User: What surface does this 63-residue minibinder cover on its target, a phosphoglycerate mutase family protein from Bacillaceae?

Target: MKTFLLVRHCEAEGQEAKASLTEQGTQQAQQLMDYLNKLSYPIDKIISSPYKRAVQTIEPYAKDTGLPLHIDTRIEERRLSGKPLFNWIEVLKRTFDDIDFKVDGGESTKEATVRALELFKEVMNEKQKTTLFVTHGNLMTLILRHFDPRFGFNEWSCLTNPDVYRIDLEKKNVSITRLWNEKKIN

Starting binder: SVPESLLFYMYKRLKRKYNIKPFDEFLEFYERNKNDPEIQEIQKEYLKKLPEWIKRGGGKYAF

Backbone model:
Amino acid sequence: MKTFLLVRHCEAEGQEAKASLTEQGTQQAQQLMDYLNKLSYPIDKIISSPYKRAVQTIEPYAKDTGLPLHIDTRIEERRLSGKPLFNWIEVLKRTFDDIDFKVDGGESTKEATVRALELFKEVMNEKQKTTLFVTHGNLMTLILRHFDPRFGFNEWSCLTNPDVYRIDLEKKNVSITRLWNEKKIN
Amino acid sequence: SVPESLLFYMYKRLKRKYNIKPFDEFLEFYERNKNDPEIQEIQKEYLKKLPEWIKRGGGKYAF
């Protein structure tokens, strides 16, 4: 049995690769570390998107545990467009309806999902039981949707910063559990 | 009218206060309450932020 923990980064100043966490995002990263330290099972490996906000989200936990922080570009945020999009909500909704749809310079739902699953296939062949992945809200939803097609635009819109999902993989059985409780954090 | 991207920022700020989930429910809430002084003040705040949001690549990624 393999366990994947998916983490959406904490509150950030922006969407660009070098955007930092906000002050509240930094506090959330501490709260996330405290939460992860209380899990009844060890986390064996950390893999993060290279984006600064993703790295900053998990840095407190990585430093506290001494776990190496691995970087993998295949869990970067889903690119919706090559240019700023005024109507990005409408485009995003359409990408849930048609997995091949994309605008110029963007990734389709299929393309973004495939790159994340390539990483997952590699990790499935590794010895460790529990791997934590730090990624972004759109891509997180696409990964979850791959295993449970009920995840869509509304489920994406309900994600928090941070957010944590556990995926348990055993042969053909997949179980998805949301671990982050916004009510306990606030 | 107001762009949905701006409304999504307002939703993130207001969803806890008004217990709104998901974003489509916020769109209905906004239509009912858009003339409320509190809603108008928050909308005005985010309209001032739009130029900076676009400079930072707004809409290249979902928020």
């Amino acid at each position: 049995m393999k366990t994947f923990l998916l983490v959406r980064h904490c509150e950030a100043e922006g969407q660009e690769a070098k955007a930092s966490l906000t002050e509240q995002g930094t506090q959330q990263a501490q709260q996330l570390m405290d939460y992860l330290n209380k899990l009844s099972y060890p986390i064996d490996k950390i893999i993060s998107s290279p984006y600064k906000r993703a790295v900053q989200t998990i840095e407190p936990y990585a430093k506290d545990t001494g776990l190496p922080l691995h970087i993998d570009t295949r869990i970067e945020e889903r690119r919706l467009s090559g240019k700023p999009l005024f109507n990005w909500i409408e485009v995003l909704k359409r990408t849930f309806d048609d997995i091949d749809f994309k605008v110029d310079g963007g990734e389709s739902t299929k393309e973004a999902t495939v790159r994340a699953l390539e990483l997952f296939k590699e990790v499935m062949n590794e010895k460790q039981k529990t791997t934590l992945f730090v990624t972004h809200g759109n891509l997180m939803t696409l990964i979850l949707r791959h295993f449970d097609p009920r995840f869509g635009f509304n489920e994406w819109s309900c994600l928090t910063n941070p957010d944590v999902y556990r995926i348990d993989l055993e042969k053909k059985n997949v179980s998805i559990t949301r671990l982050w409780n916004e009510k306990k954090i606030n | 009218s107001v762009p949905e991207s701006l409304l999504f920022y307002m939703y993130k700020r207001l969803k806890r206060k008004y217990n709104i989930k998901p974003f489509d429910e916020f769109l209905e809430f906004y239509e009912r309450n858009k003339n409320d002084p509190e809603i108008q003040e928050i909308q005005k705040e985010y309209l001032k932020k739009l130029p900076e949001w676009i400079k930072r690549g707004g809409g290249k990624y979902a928020f």

Advisor: Its helices cover a largely hydrophobic patch around target Trp88 and Ile89, extending to Phe153 and Trp156. Its C-terminal tail reaches a more polar region around target Arg8, Gln15 and Glu77. All structures and binding outcomes here are predictions, with no experimental measurements behind them.

User: Each trial starts from the best design so far, the incumbent. I'd welcome your opinion on whether F23T pushes affinity up or down.

Advisor: Far down, by prediction. Binder Phe23 rests against target Ile89 and Phe153, and its backbone hydrogen-bonds to target Ser157. With threonine, the binder cannot be placed reliably. A small polar side chain probably cannot fill that hydrophobic space.

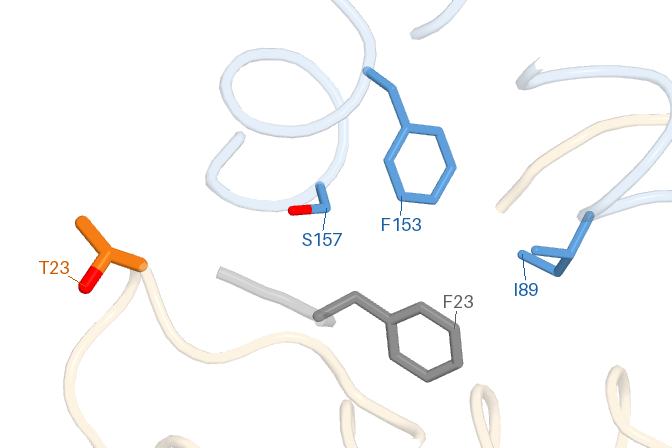
F23T overlaid on the earlier pose, with the old side chain gray, the new one orange, and target Ile89, Phe153 and Ser157 blue. Only one of the repeated predictions is pictured each time, with dashes for its possible hydrogen bonds; the description keeps to bonds found in a majority of the models.

User: Does binding get worse or better with R16N/D24L/W53F?

Advisor: Worse, the prediction says. Binder position 24 trades a salt bridge with target Lys93 for packing against Asn154. Position 16 leaves target Asn186, and position 53 leaves target Trp88. Any of these losses could contribute.

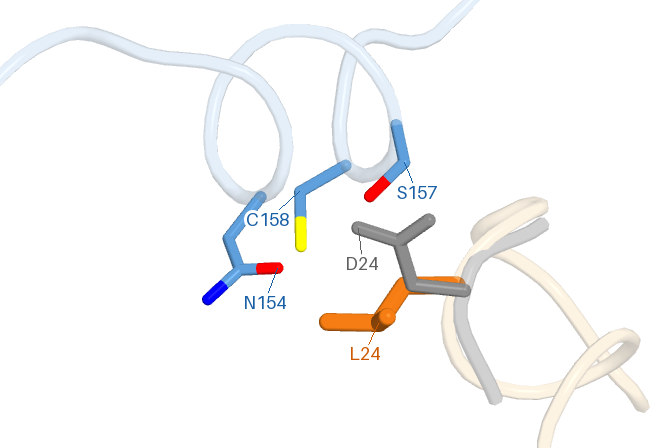
D24L near target Asn154, Ser157 and Cys158, with the old binder overlaid on the new pose.

User: Determine whether P3W/R16H/R56Y retains, exceeds or falls short of the incumbent's binding.

Advisor: It is predicted to fall short, with no dependable binding arrangement. Tyrosine cannot keep binder Arg56's salt bridge to target Glu16. That is a plausible cost, though the other changes may share the blame.

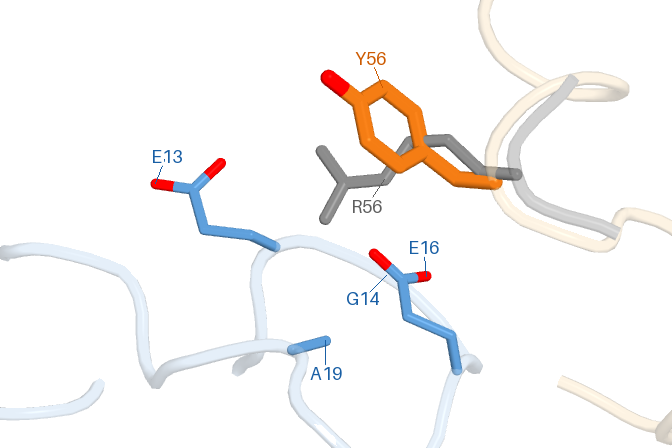
R56Y beside target Glu13, Gly14, Glu16 and Ala19.

User: Is binding gained or reduced with F63D?

Advisor: Gained, as modelled, making this the incumbent. Binder Phe63 lay against target Gln15 and Trp88. Aspartate keeps the backbone hydrogen bond to target Arg8, adds a salt bridge to target Arg53, and hydrogen-bonds to target His9, His136 and the Gly137 backbone. This pocket of arginines and histidines seems to suit a small polar residue better than a phenyl ring, even with the negative target Glu77 nearby.

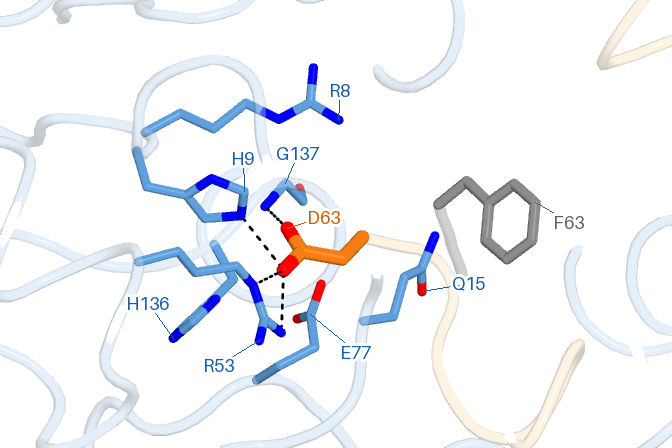
F63D among target Arg8, His9, Arg53, Glu77 and His136.

User: Is G58D/G59M/Y61H worth pursuing for binding?

Advisor: No, predicted binding is far worse. Binder position 61 loses its hydrogen bond to target Tyr51 and its packing with Arg78, while binder Asp58 brings a like charge near target Glu16. Binder Met59 adds contacts with target Pro84, Phe86 and Trp88, apparently too little to compensate.

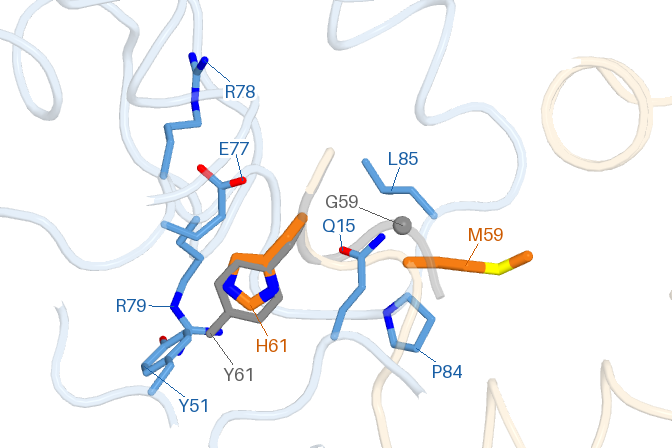
Y61H and G59M with target Tyr51, Arg78, Pro84 and Leu85.

User: Does R16H/K60F/D63S push affinity up or down?

Advisor: Neither direction, it seems from the prediction, so the incumbent stays. Binder Ser63 still hydrogen-bonds to target His9 and His136, and forms a hydrogen bond with target Arg53 in place of the salt bridge. Binder Phe60 follows target Gly82 to Pro84 as lysine did, while position 16 loses a salt bridge to target Glu182. Hydrogen bonding may matter more than charge at position 63, although the changes could offset one another.

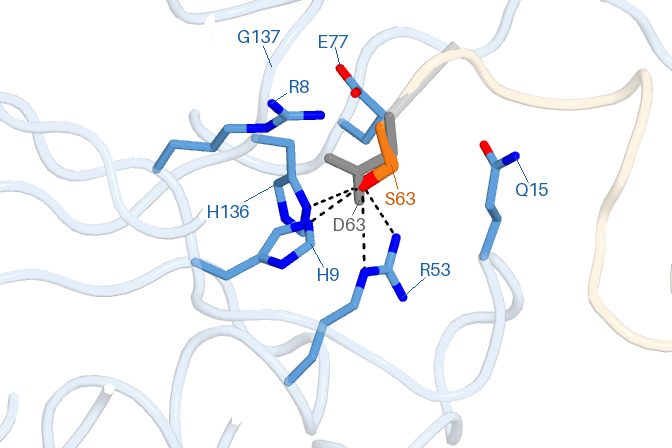
D63S among target His9, Arg53, His136 and Gly137.

User: Can you tell me whether binding gets worse or better with P3V/E4Y/G59Y/Y61V?

Advisor: Much worse, as computed. Binder Val61 no longer reaches target Tyr51, Arg78 or Arg79. Position 4 loses a salt bridge with target Lys93, and position 3 leaves target Phe86. Enlarging binder Gly59 while replacing Tyr61 has again gone badly, but their effects cannot be separated.

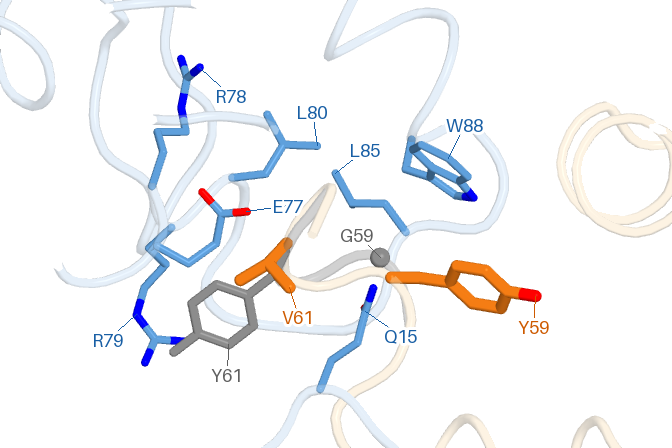
Y61V and G59Y with target Gln15, Glu77, Leu85 and Trp88.

User: Does E4T/K15M/F23M retain, exceed or fall short of the incumbent's binding?

Advisor: It falls far short in the prediction, and no trustworthy placement emerges. Binder Glu4 and Phe23 both leaned on target Ile89, whereas binder Lys15 only grazed the surface. Together with F23T, this suggests that the ring at position 23 matters, though methionine is not tested alone.

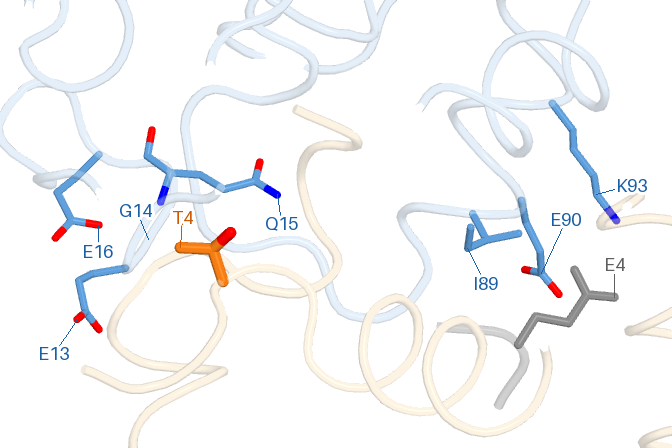
E4T overlaid on the earlier pose, with target Ile89, Glu90 and Lys93.

User: Is binding gained or reduced with F8W/K21D/R56V?

Advisor: Predicted binding is reduced. Binder Val56 gives up the salt bridge to target Glu16 and a hydrogen bond to the target's Glu13 backbone. Binder Trp8 stays against target Trp88 and Trp156 but exchanges Ile89 for Ser157, and binder Asp21 settles against target Cys158. Removing a positive charge from beside acidic residues is again a possible cause.

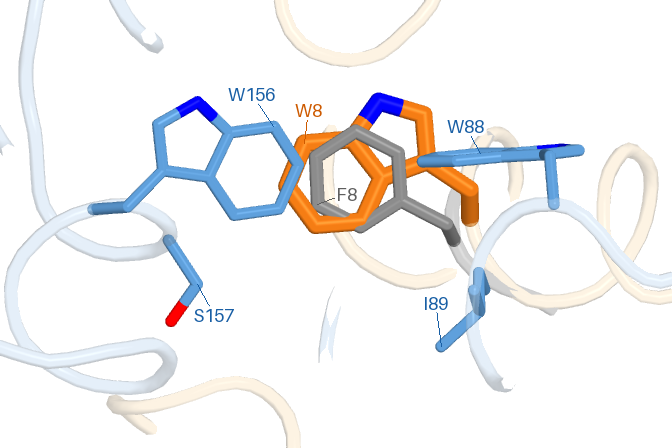
F8W with target Trp88, Ile89, Trp156 and Ser157.

User: Is K21S/Q40R/W53F worth pursuing?

Advisor: Yes, it is predicted to bind better, and all three changes carry forward. Their own contacts do not explain why: binder Ser21 only brushes target Cys158, binder Arg40 makes no lasting contact, and position 53 leaves target Trp88. Elsewhere, binder Tyr9 gains a hydrogen bond to that tryptophan. W53F also belonged to an earlier losing set, so it cannot take the credit by itself.

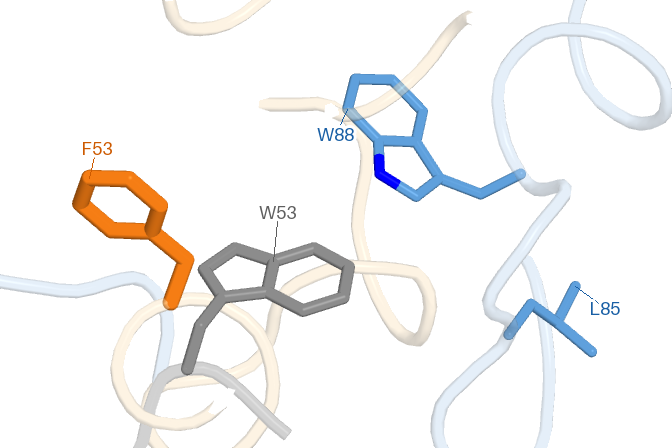
W53F near target Leu85 and Trp88.

User: In your opinion, does S5R/L47F/L50Y/P51V push affinity up or down?

Advisor: Up, by prediction, giving a new incumbent. Binder Arg5 lies against target Trp88 as serine did, binder Tyr50 has less contact with target Phe86 than leucine had, and positions 47 and 51 have no steady partners. Binder Glu4 loses its salt bridge but gains hydrogen bonds to the backbone of target Trp88 and Ile89. The benefit may be indirect, through how the first helix sits.

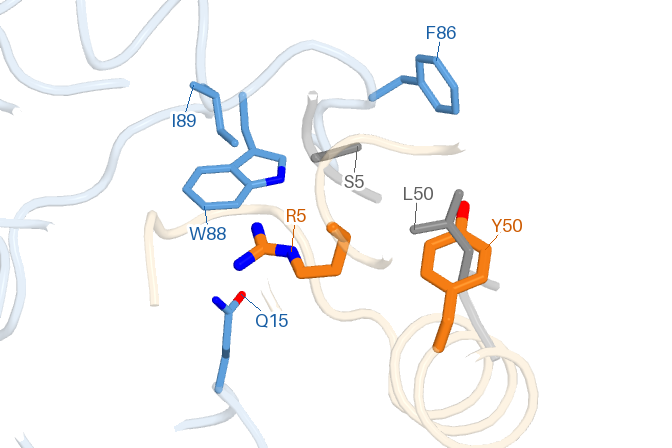
S5R and L50Y with target Gln15, Phe86, Trp88 and Ile89.

User: Is binding worse or better with E4Y/R5I/K15H/Y61D?

Advisor: Far worse is the prediction, with no convincing docked structure. The changes remove binder Glu4, which bonded to the target's backbone, and binder Tyr61, which hydrogen-bonded to target Tyr51 and Arg79. An aspartate at position 61 might also repel target Glu77.

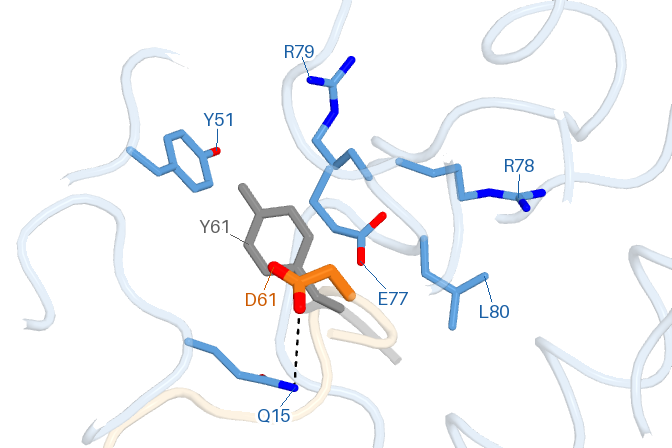
Y61D with target Tyr51, Glu77, Arg78 and Arg79.

User: Determine whether F53Y retains, exceeds or falls short of the incumbent's binding.

Advisor: It falls short, as modelled. Binder Phe53 now sits against target Gln15, which tyrosine scarcely reaches. The added hydroxyl may be awkward to accommodate, but the contacts say little more.

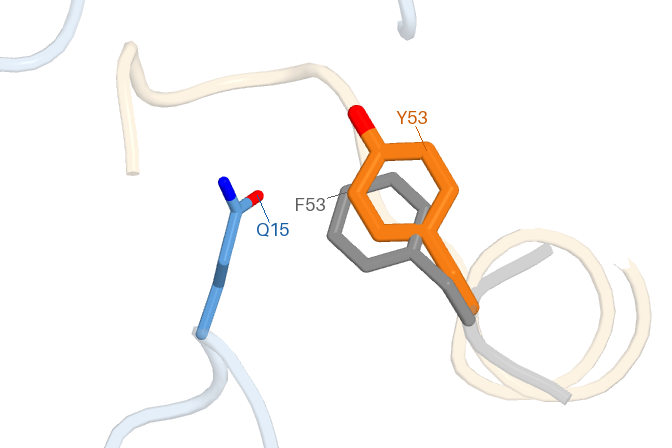
F53Y beside target Gln15.

User: Is binding gained or reduced with F8V/Y11T/R56I/A62R?

Advisor: Greatly reduced in the prediction, which leaves the binder's position uncertain. Binder Ala62 nestles among target Trp88, Leu92, Asn138 and Trp156, where arginine probably cannot fit. The trial also removes binder Phe8's ring from those tryptophans, binder Tyr11 from target Ser157, and the salt bridge to target Glu16, so there are several suspects.

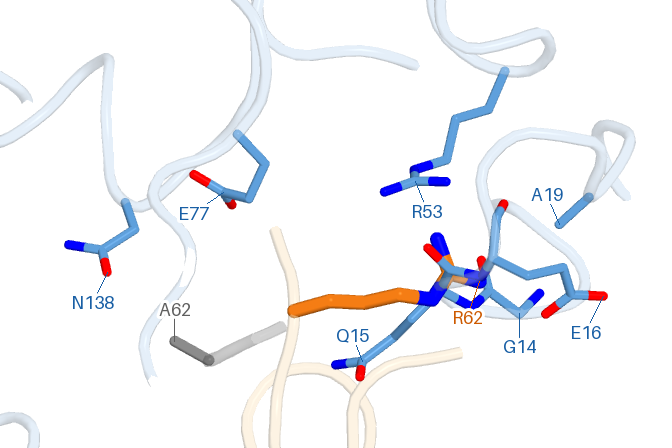
A62R overlaid on the earlier pose, with target Gln15, Arg53, Glu77 and Asn138.

User: Is P22S worth pursuing for binding?

Advisor: No, it is expected to bind far worse. Binder Pro22 touches target Asn154, and serine loses that contact. Binder Tyr11 and Phe23 also lose their hydrogen bonds to target Ser157. Proline restricts the backbone, so it may hold this loop in a shape that positions the residues around it.

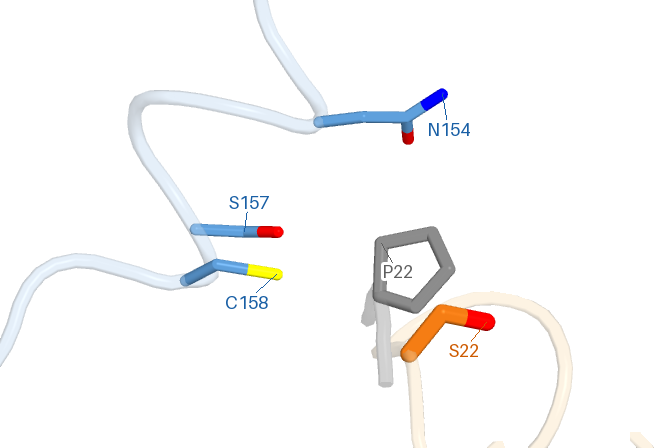
P22S near target Asn154, Ser157 and Cys158.

User: Would F8W/Y50F/A62L move affinity up or down?

Advisor: Sharply down, as computed, without a reliable placement. Binder Tyr50 only skimmed target Phe86, but binder Phe8 and Ala62 both pressed against target Trp88 and Trp156. Enlarging both may overcrowd that site. An earlier variant containing F8W still docked, which casts suspicion on A62L without isolating it.

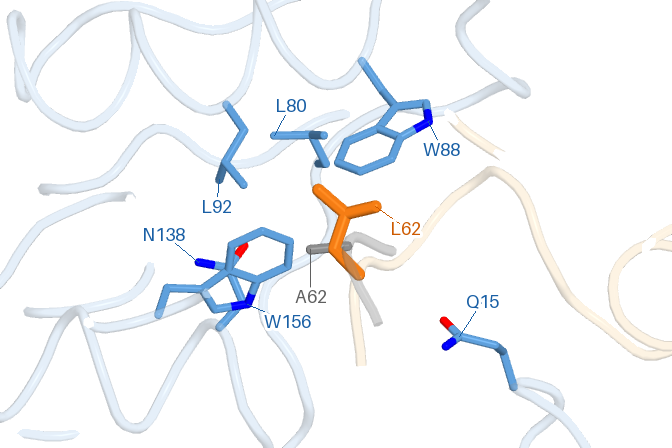
A62L among target Trp88, Leu92, Asn138 and Trp156.

User: Does binding get worse or better with R5K?

Advisor: Much worse, according to the prediction. Both side chains are positive and both rest on target Trp88, so the contacts do not explain the drop. Arginine's flat guanidinium group may suit the indole ring better, but that is conjecture.

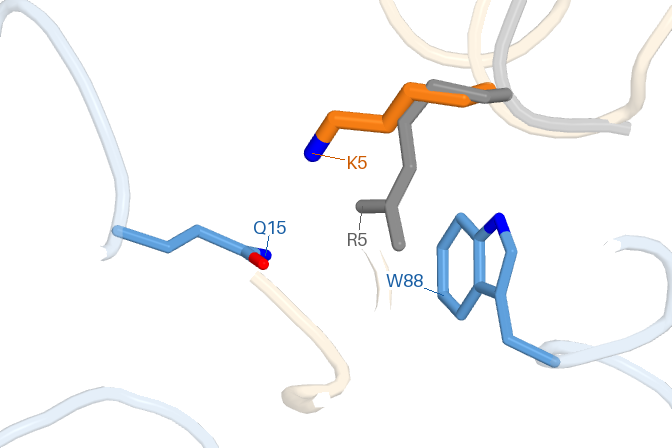
R5K with target Gln15 and Trp88.

User: Does F53I/R56E/D63E retain, exceed or fall short of the incumbent's binding?

Advisor: Its predicted binding falls far short, and no credible complex emerges. In the incumbent, binder Asp63 now forms a salt bridge with target Arg8 and touches target Trp156, and glutamate may be too long there. Binder Glu56 would put a negative charge beside target Glu13 and Glu16, while position 53 loses the ring that met target Gln15.

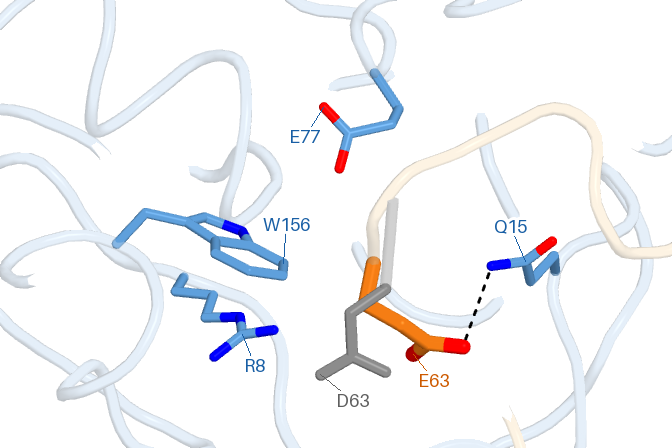
D63E with target Arg8, Gln15, Glu77 and Trp156.

User: Which design is best overall, and what does this target want from a binder?

Advisor: The best carries S5R/K21S/Q40R/L47F/L50Y/P51V/W53F/F63D. It is predicted to bind far better than the start, with a confidently modelled interface.

Final binder: SVPERLLFYMYKRLKRKYNISPFDEFLEFYERNKNDPEIREIQKEYFKKYVEFIKRGGGKYAD

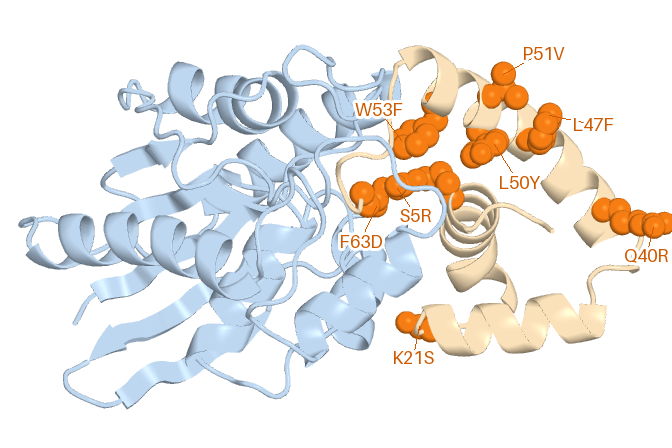
The final complex, with the target pale blue, the binder pale orange and side chains that differ from the start as orange spheres.

The predictions favor a tail ending in a small polar residue. Aspartate at binder position 63 is the only improvement shown in isolation, and serine may serve too. Before it, they favor Ala62 against the target's tryptophans, Tyr61 reaching target Tyr51 and Arg79, and a compact Gly59, though that evidence comes from combined changes. Binder position 60, which bonds through its backbone, appears more tolerant.

Across the hydrophobic patch, single changes support keeping binder Arg5 on target Trp88, binder Phe23 on target Ile89 and Phe153, and binder Pro22 in the adjoining loop. Binder position 53 does better with phenylalanine than tyrosine. Combined changes give weaker support to binder Glu4, Phe8 and Tyr11, and to the salt bridges from binder Asp24 to target Lys93 and from binder Arg56 to target Glu16.

In the binder, the predictions argue against bulk at positions 59 and 62, losing the rings at 23 and 61, and removing the positive charge at 56. They also warn against assuming that a conservative swap, such as lysine for Arg5, is harmless.